The starting design is a helical minibinder of 77 residues, set against the DNA-binding protein YbaB from Micromonosporaceae.

Target sequence: MTSGGLPDFRQLTEHLSQLTADMQRTQEEFAAADVYGGSPDGLVRATMRSGKLAALTIDPTAMGQDSTRLAAQVLAAVQDCEVRSAELLMRRTGPMNQAMEKVIGEIASPPR

Starting binder: MIMLIKRLIRITQKLEKLAEANDLAGIQRVVRKTKREYKRFKRKSKGNPGDILILKIYEAILALAKKVYKELKAENN

Folding the sequences together gives this model.
Amino acid sequence: MTSGGLPDFRQLTEHLSQLTADMQRTQEEFAAADVYGGSPDGLVRATMRSGKLAALTIDPTAMGQDSTRLAAQVLAAVQDCEVRSAELLMRRTGPMNQAMEKVIGEIASPPR
Amino acid sequence: MIMLIKRLIRITQKLEKLAEANDLAGIQRVVRKTKREYKRFKRKSKGNPGDILILKIYEAILALAKKVYKELKAENN
Repeated sequence: MTSGGLPDFRQLTEHLSQLTADMQRTQEEFAAADVYGGSPDGLVRATMRSGKLAALTIDPTAMGQDSTRLAAQVLAAVQDCEVRSAELLMRRTGPMNQAMEKVIGEIASPPR
Repeated sequence: MIMLIKRLIRITQKLEKLAEANDLAGIQRVVRKTKREYKRFKRKSKGNPGDILILKIYEAILALAKKVYKELKAENN
């Protein structure tokens, strides 16, 4: 018998069960987290929650800009927020996926 | 996604019980059904990290089931 002690179905079950628990916790944390983004001039702030724009605040001093310039700052703040939201999700799910991929590779390792 | 992984856990547990019972025909039946589900999911998958992980879990279950089937068949002969 190979001393590699191939992970059996029971070991896979245990890892998958831990994965679902981790996914549930990550999903709850991401849903509750506010992610902030800002315009380059700092006068517009966007807030995202669960990957959706939840709030937008514009400093009153920004209202002195022409509409084209203000719109560009709002877009920049939202885009910054989108990037940060994606980074948060990737940061929380990436290691979990990598850990499971490694475990799966060990279980499915070709013996020969 | 969590519900699909829970289904995959149930499939893994069923395969474990069939292997413990030395039920080679049962293992093959579950493998056939699981392979059809895998192919169906693969066609619809969109390449996001979650779908990729699900595909890898399917592949691991199938690989382990094939390995265990081969080992049990050799022991029976």

The binder meets the target with its first and third helices. Helix 1 runs along the target's helical stretch from Phe9 to Gln24, and its Glu16 and Glu20 form salt bridges with target Arg10. Helix 3 touches the same stretch and also reaches target Met100, Glu101 and Ile107. All structures and effects described here are computed by a structural model, and although plausible, none has been verified by measurement. Each design is made from, and compared with, the best one so far, called the template. Changes always refer to the binder.

The first design carries p.Lys6Gln/p.Lys56Asp. Lys6, in helix 1, grazes target Thr20, while Lys56, in helix 3, forms a salt bridge with target Glu101. Predicted binding is about the same, and the template stays. Gln6 touches Thr20 just as lightly, and Asp56 only brushes target Ile104. The lost salt bridge therefore seems to contribute little.

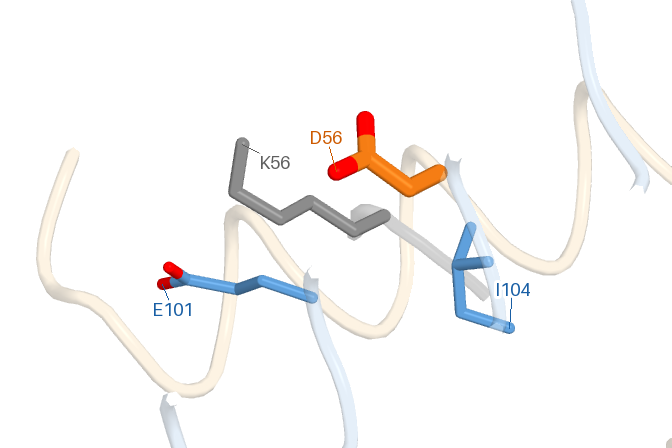
Close-up of p.Lys56Asp near target Glu101 and Ile104, with the old side chain in gray, the new one in orange and target residues in blue. Throughout, dashed lines are the polar contacts of just the one model drawn; the text counts only contacts that most of the models share.

The change p.Glu16Asp shortens a helix 1 residue that lies against target Phe9 and Arg10 and pairs with the arginine's charge. The design is predicted to bind much as the template does and is set aside. Aspartate keeps the salt bridge and the Phe9 contact, which may be why the shorter reach is tolerated.

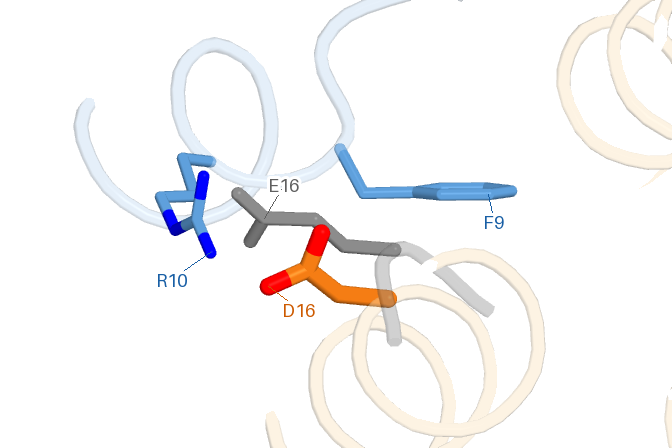
The change p.Glu16Asp beside target Phe9 and Arg10.

In p.Ile9Leu/p.Leu64Val, Ile9 of helix 1 starts against target Leu16 and Ser17, and Leu64 of helix 3 against target Asp8, Phe9 and Ile107. The model predicts no real difference, so neither change is kept. Leu9 shifts to target Thr13 and Leu16, and Val64 gives up Ile107. Both remain hydrophobic and probably do similar work.

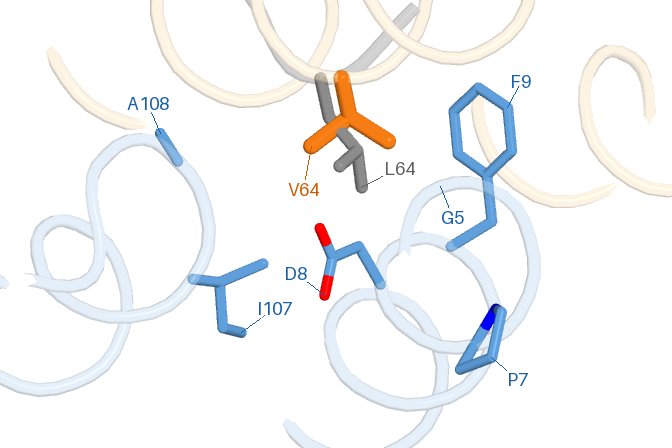
The change p.Leu64Val among target Pro7, Asp8, Phe9 and Ile107.

The pair p.Glu16Asp/p.Leu64Gln alters two residues that touch target Phe9, the first also bridging to target Arg10. Predicted affinity holds level, and the template stands. Asp16 keeps the bridge and hydrogen-bonds to the Phe9 backbone, but lies near the like charge of target Asp8. Gln64 rests on Phe9 and bonds to the Asp8 backbone. These polar gains may offset the repulsion and the reduced packing.

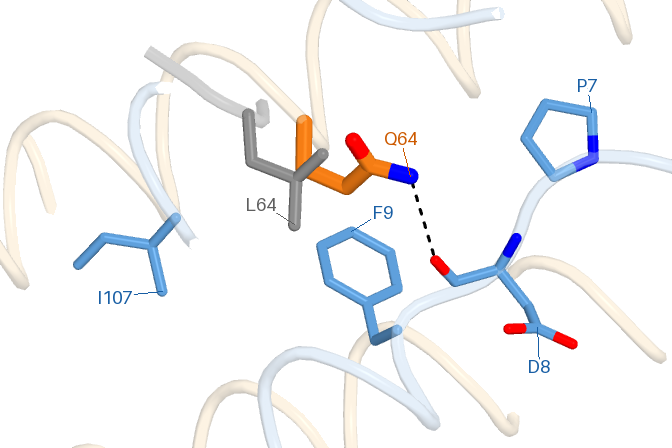
The change p.Leu64Gln near target Asp8, Phe9 and Ile107.

With p.Pro49His, an imidazole replaces a helix 3 proline that only skims target Asn97. This design is predicted to bind about as tightly and is not retained. His49 barely reaches target Glu101, and binder Lys56 loses its salt bridge there, again without evident cost.

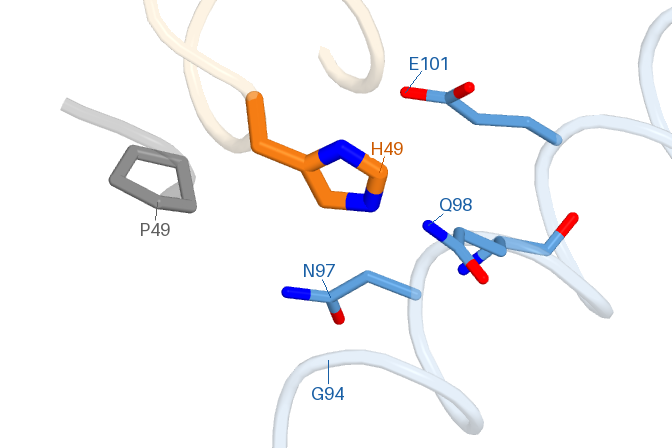
The change p.Pro49His near target Asn97 and Glu101.

The change p.Ala63Leu enlarges a helix 3 residue that has no steady contact with the target. The design is predicted to bind more tightly and becomes the template. Leu63 packs against target Ile107 and Ala108, plausibly covering nonpolar surface that alanine cannot reach. Binder residues 49 and 53 also gain backbone hydrogen bonds with target Asn97, while helix 1 loses some contacts, so part of the benefit may come from a shift in seating.

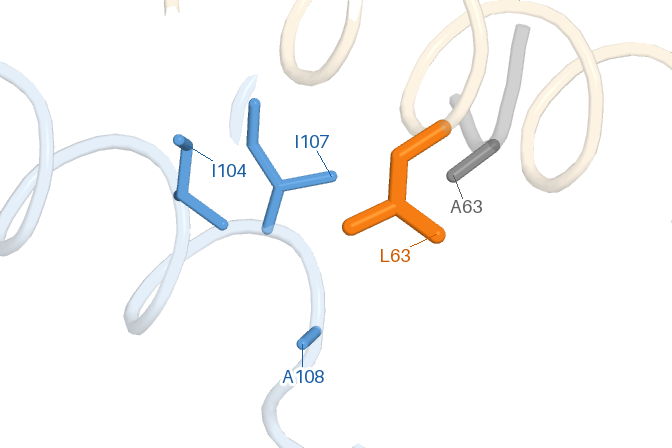
The change p.Ala63Leu beside target Ile104, Ile107 and Ala108.

In the new template, binder Pro49 rests on target Thr93 and has a backbone hydrogen bond with target Asn97. The change p.Pro49Val leaves predicted binding essentially unaltered and is dropped. Valine preserves both interactions and adds target Met90, a contact apparently too peripheral to matter.

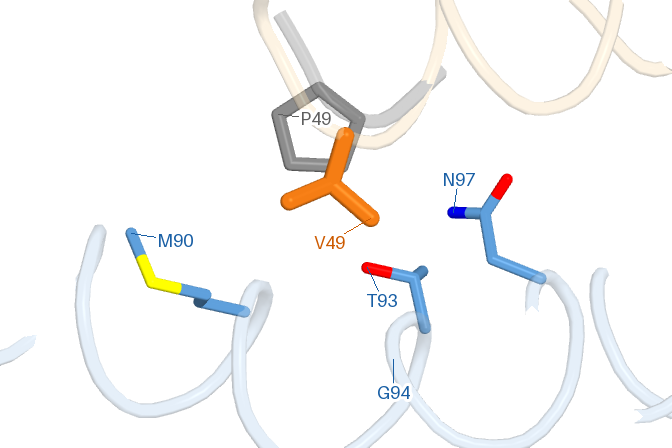
The change p.Pro49Val near target Met90, Thr93 and Asn97.

The design p.Gln13Ile/p.Glu16Lys concerns helix 1, where Gln13 touches target Thr13 and Glu16 touches target Phe9 and Arg10. It is predicted to bind neither more tightly nor more weakly, and the template is unchanged. Both new side chains keep the same neighbours. That lysine is tolerated beside an arginine suggests that charge matters little at binder position 16.

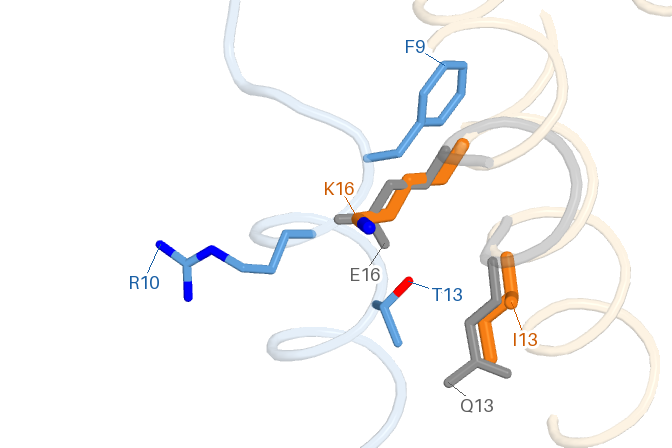
The changes p.Gln13Ile/p.Glu16Lys against target Phe9, Arg10 and Thr13.

The change p.Leu53Trp puts an indole in helix 3, where leucine sits among target Leu19, Met96, Asn97 and Met100. The result is predicted to bind far more weakly and is discarded. Trp53 touches only Asn97 and Met100, and the backbone hydrogen bonds from binder residues 49 and 53 to Asn97 disappear. The ring is probably too bulky for the space between the target's helices.

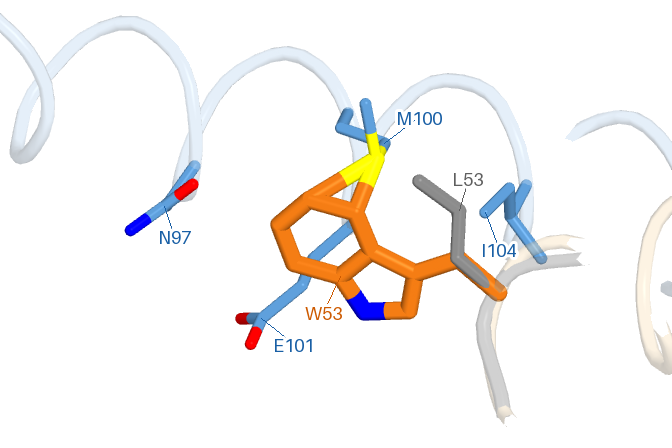
The change p.Leu53Trp near target Asn97, Met100, Glu101 and Ile104, with the old binder laid onto the new pose.

The same leucine, with the same neighbours, becomes an acid in p.Leu53Glu. Far weaker binding is predicted, and leucine stays. Glu53 loses target Leu19 and Met96 and hardly meets Asn97 or Met100. New salt bridges to target Asp8 and Arg10 elsewhere do not compensate. Together with the tryptophan result, this suggests a site that needs both moderate size and nonpolar character.

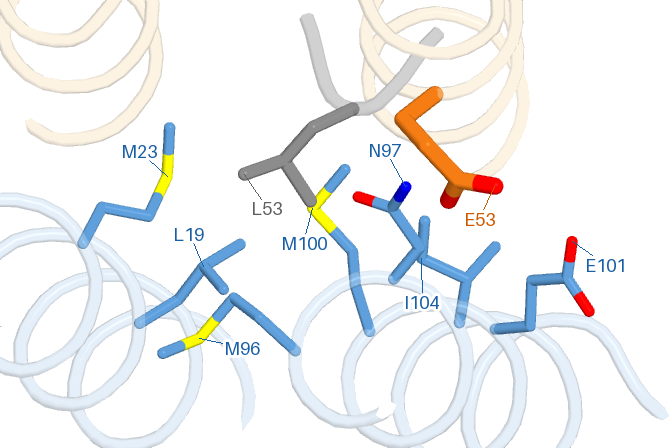
The change p.Leu53Glu amid target Leu19, Met96, Asn97 and Met100.

The change p.Glu59Met removes a charge from a helix 3 residue lying against target Ile104. Predicted binding scarcely moves, so the template remains. Met59 makes only glancing contact with Ile104, and its hydrophobicity presumably goes unused.

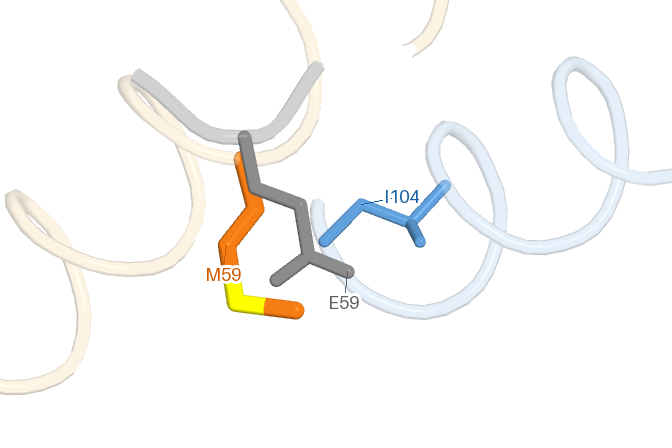
The change p.Glu59Met beside target Ile104.

The next design is p.Ile5Met/p.Lys56Gln. In the template, Ile5 of helix 1 only grazes target Leu16 and Thr20, while Lys56 lies along target Asn97, Met100, Glu101 and Ile104, with a salt bridge to Glu101. The pair is predicted to bind more tightly and is carried forward as the template. Met5 packs on target Leu19, Thr20 and Met23. Gln56 gives up the salt bridge but hydrogen-bonds to both the side chain and backbone of Asn97. The flexible methionine may fill its site better, and the amide suits an asparagine partner, but neither change is tested alone, so the credit cannot be divided.

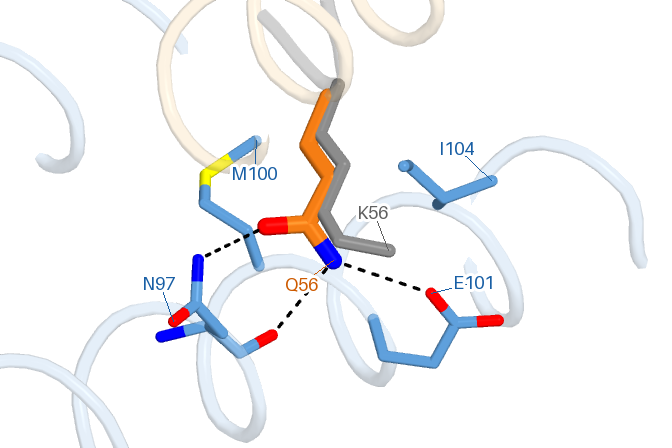
The change p.Lys56Gln among target Asn97, Met100, Glu101 and Ile104.

The change p.Leu64Ala trims a side chain that now touches target Pro7, Asp8, Phe9, Leu12 and Ile107. The design is predicted to bind comparably and is not adopted. Ala64 retains only Phe9 and Ile107, so leucine's wider contacts appear dispensable.

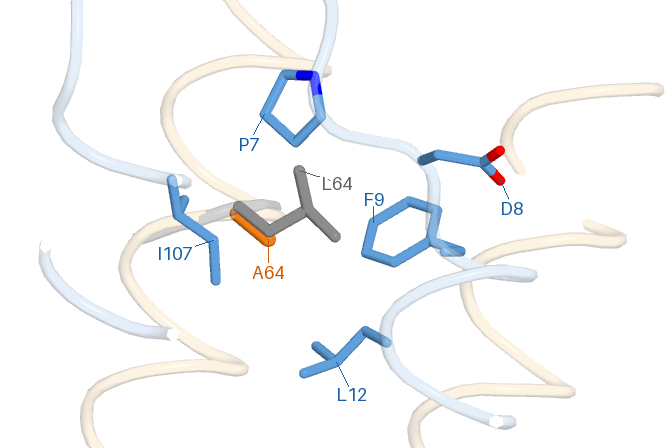
The change p.Leu64Ala near target Pro7, Asp8, Phe9, Leu12 and Ile107.

In p.Leu53Glu/p.Leu63Phe, Leu53 starts against target Leu19, Met96 and Met100, and Leu63 against target Ile107 and Ala108. This combination is predicted to bind much more weakly and is rejected. Phe63 keeps its partners, but Glu53 holds only Met96, and binder Pro49 and Gln56 each lose a hydrogen bond with target Asn97. Given its earlier effect alone, the glutamate is the likely cause, and the phenylalanine cannot be judged separately.

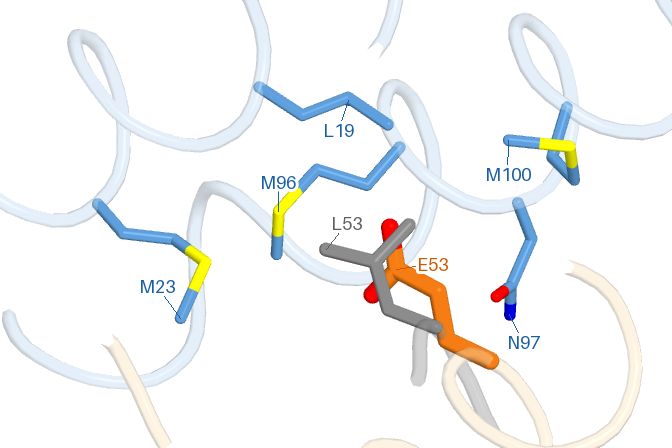
The change p.Leu53Glu near target Leu19, Met96 and Met100.

The change p.Lys6Glu reverses the charge of a helix 1 residue resting on target Thr20. No appreciable change in affinity is predicted, and the template is kept. Glu6 barely meets the threonine, a neutral partner unlikely to favor either charge. Binder Leu63 also loses its packing, and the contacts do not explain why this costs nothing.

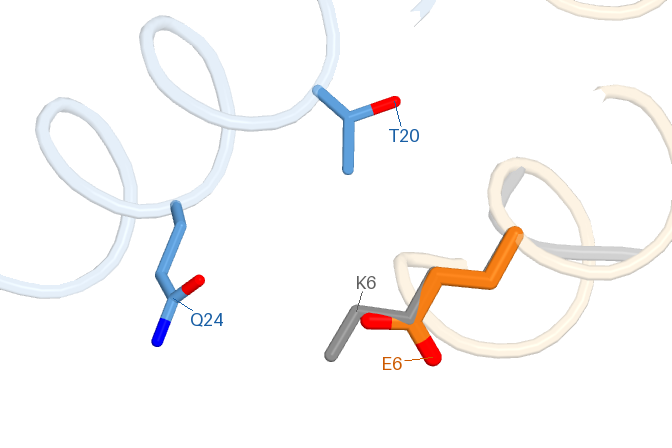
The change p.Lys6Glu near target Thr20 and Gln24.

The design p.Thr12Val/p.Glu59Ile makes two positions nonpolar. Thr12, in helix 1, contacts target Phe9, Leu12 and Thr13, and Glu59 now only brushes target Ile104. It is predicted to bind on a par with the template, which stays. Val12 keeps Phe9 and Leu12, and Ile59 packs on Ile104, but binder Ala60 and Leu63 lose contacts, perhaps cancelling any gain.

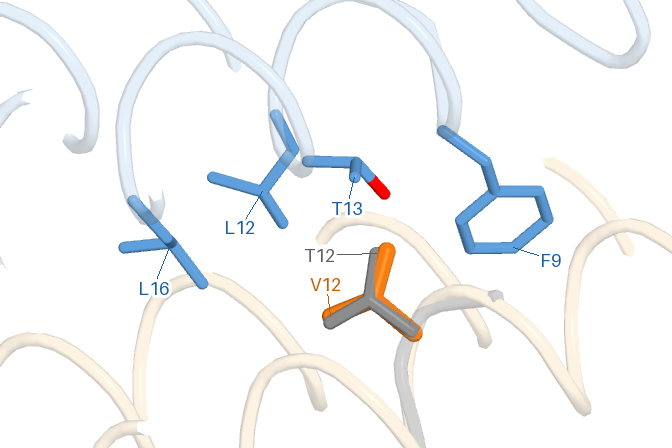
The change p.Thr12Val among target Phe9, Leu12, Thr13 and Leu16.

With p.Leu64Ala/p.Val68Ala, two helix 3 residues that touch target Phe9 both shrink. Predicted binding is similar, and the pair is not kept. Both alanines contact target Pro7 and Phe9, while binder Ile61 and Leu72 pick up target Leu16 and Leu6, respectively. The target's flexible end may simply settle closer to the smaller side chains.

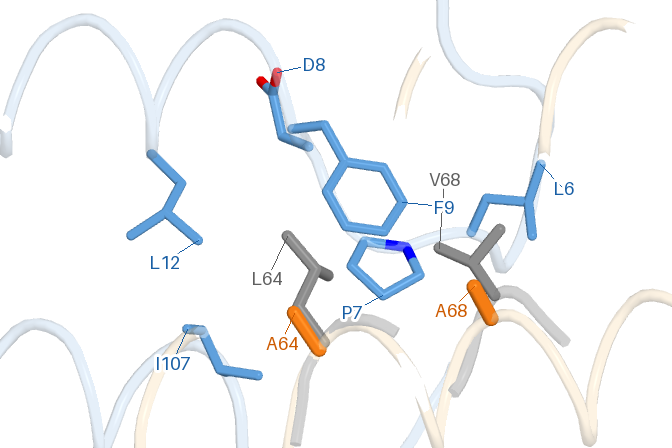
The changes p.Leu64Ala/p.Val68Ala near target Leu6, Pro7, Phe9 and Ile107.

Taken alone, p.Thr12Val swaps a hydroxyl for a methyl beside target Phe9, Leu12 and Thr13. The design is predicted to bind about equally well and does not replace the template. Valine loses Thr13 but keeps the two hydrophobic partners, suggesting that the shared branched shape matters more than the hydroxyl.

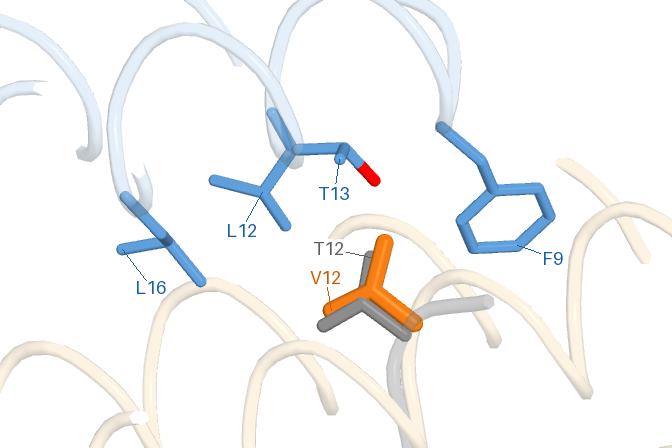
The change p.Thr12Val on its own, beside target Phe9, Leu12 and Thr13.

The best design overall is thus p.Ile5Met/p.Lys56Gln/p.Ala63Leu. It is predicted to bind far more tightly than the starting design, with a confidently modelled interface.

Final binder: MIMLMKRLIRITQKLEKLAEANDLAGIQRVVRKTKREYKRFKRKSKGNPGDILILQIYEAILLLAKKVYKELKAENN

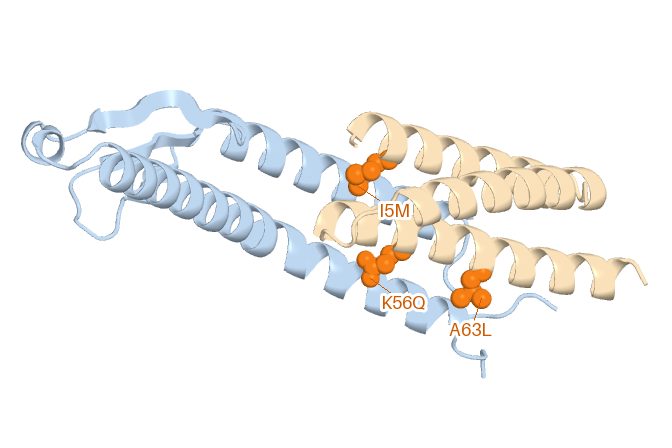
The whole final complex, with the target in pale blue, the binder in pale orange and the side chains that differ from the start as orange spheres.

The predictions favor a binder that lays nonpolar side chains across both helical stretches of this target. The most sensitive position tested is binder 53, where leucine fits among target Leu19, Met96 and Met100, and where tryptophan and glutamate should be avoided. Leucine is preferred to alanine at binder 63, facing target Ile107 and Ala108. Methionine at binder 5, against target Leu19 and Met23, and glutamine at binder 56, hydrogen-bonded to target Asn97, are favored as a pair.

Target Phe9 is surrounded by binder residues, including 12, 16, 64 and 68, which keep touching it through every change tried there and need not be large. Added hydrophobicity at binder 49 or 59 brings no predicted gain. Charge appears to matter little at binder 6 and 16, and the salt bridge to target Glu101 is dispensable. In these models, salt bridges at the edge of the interface do not make up for losing the packing around binder position 53.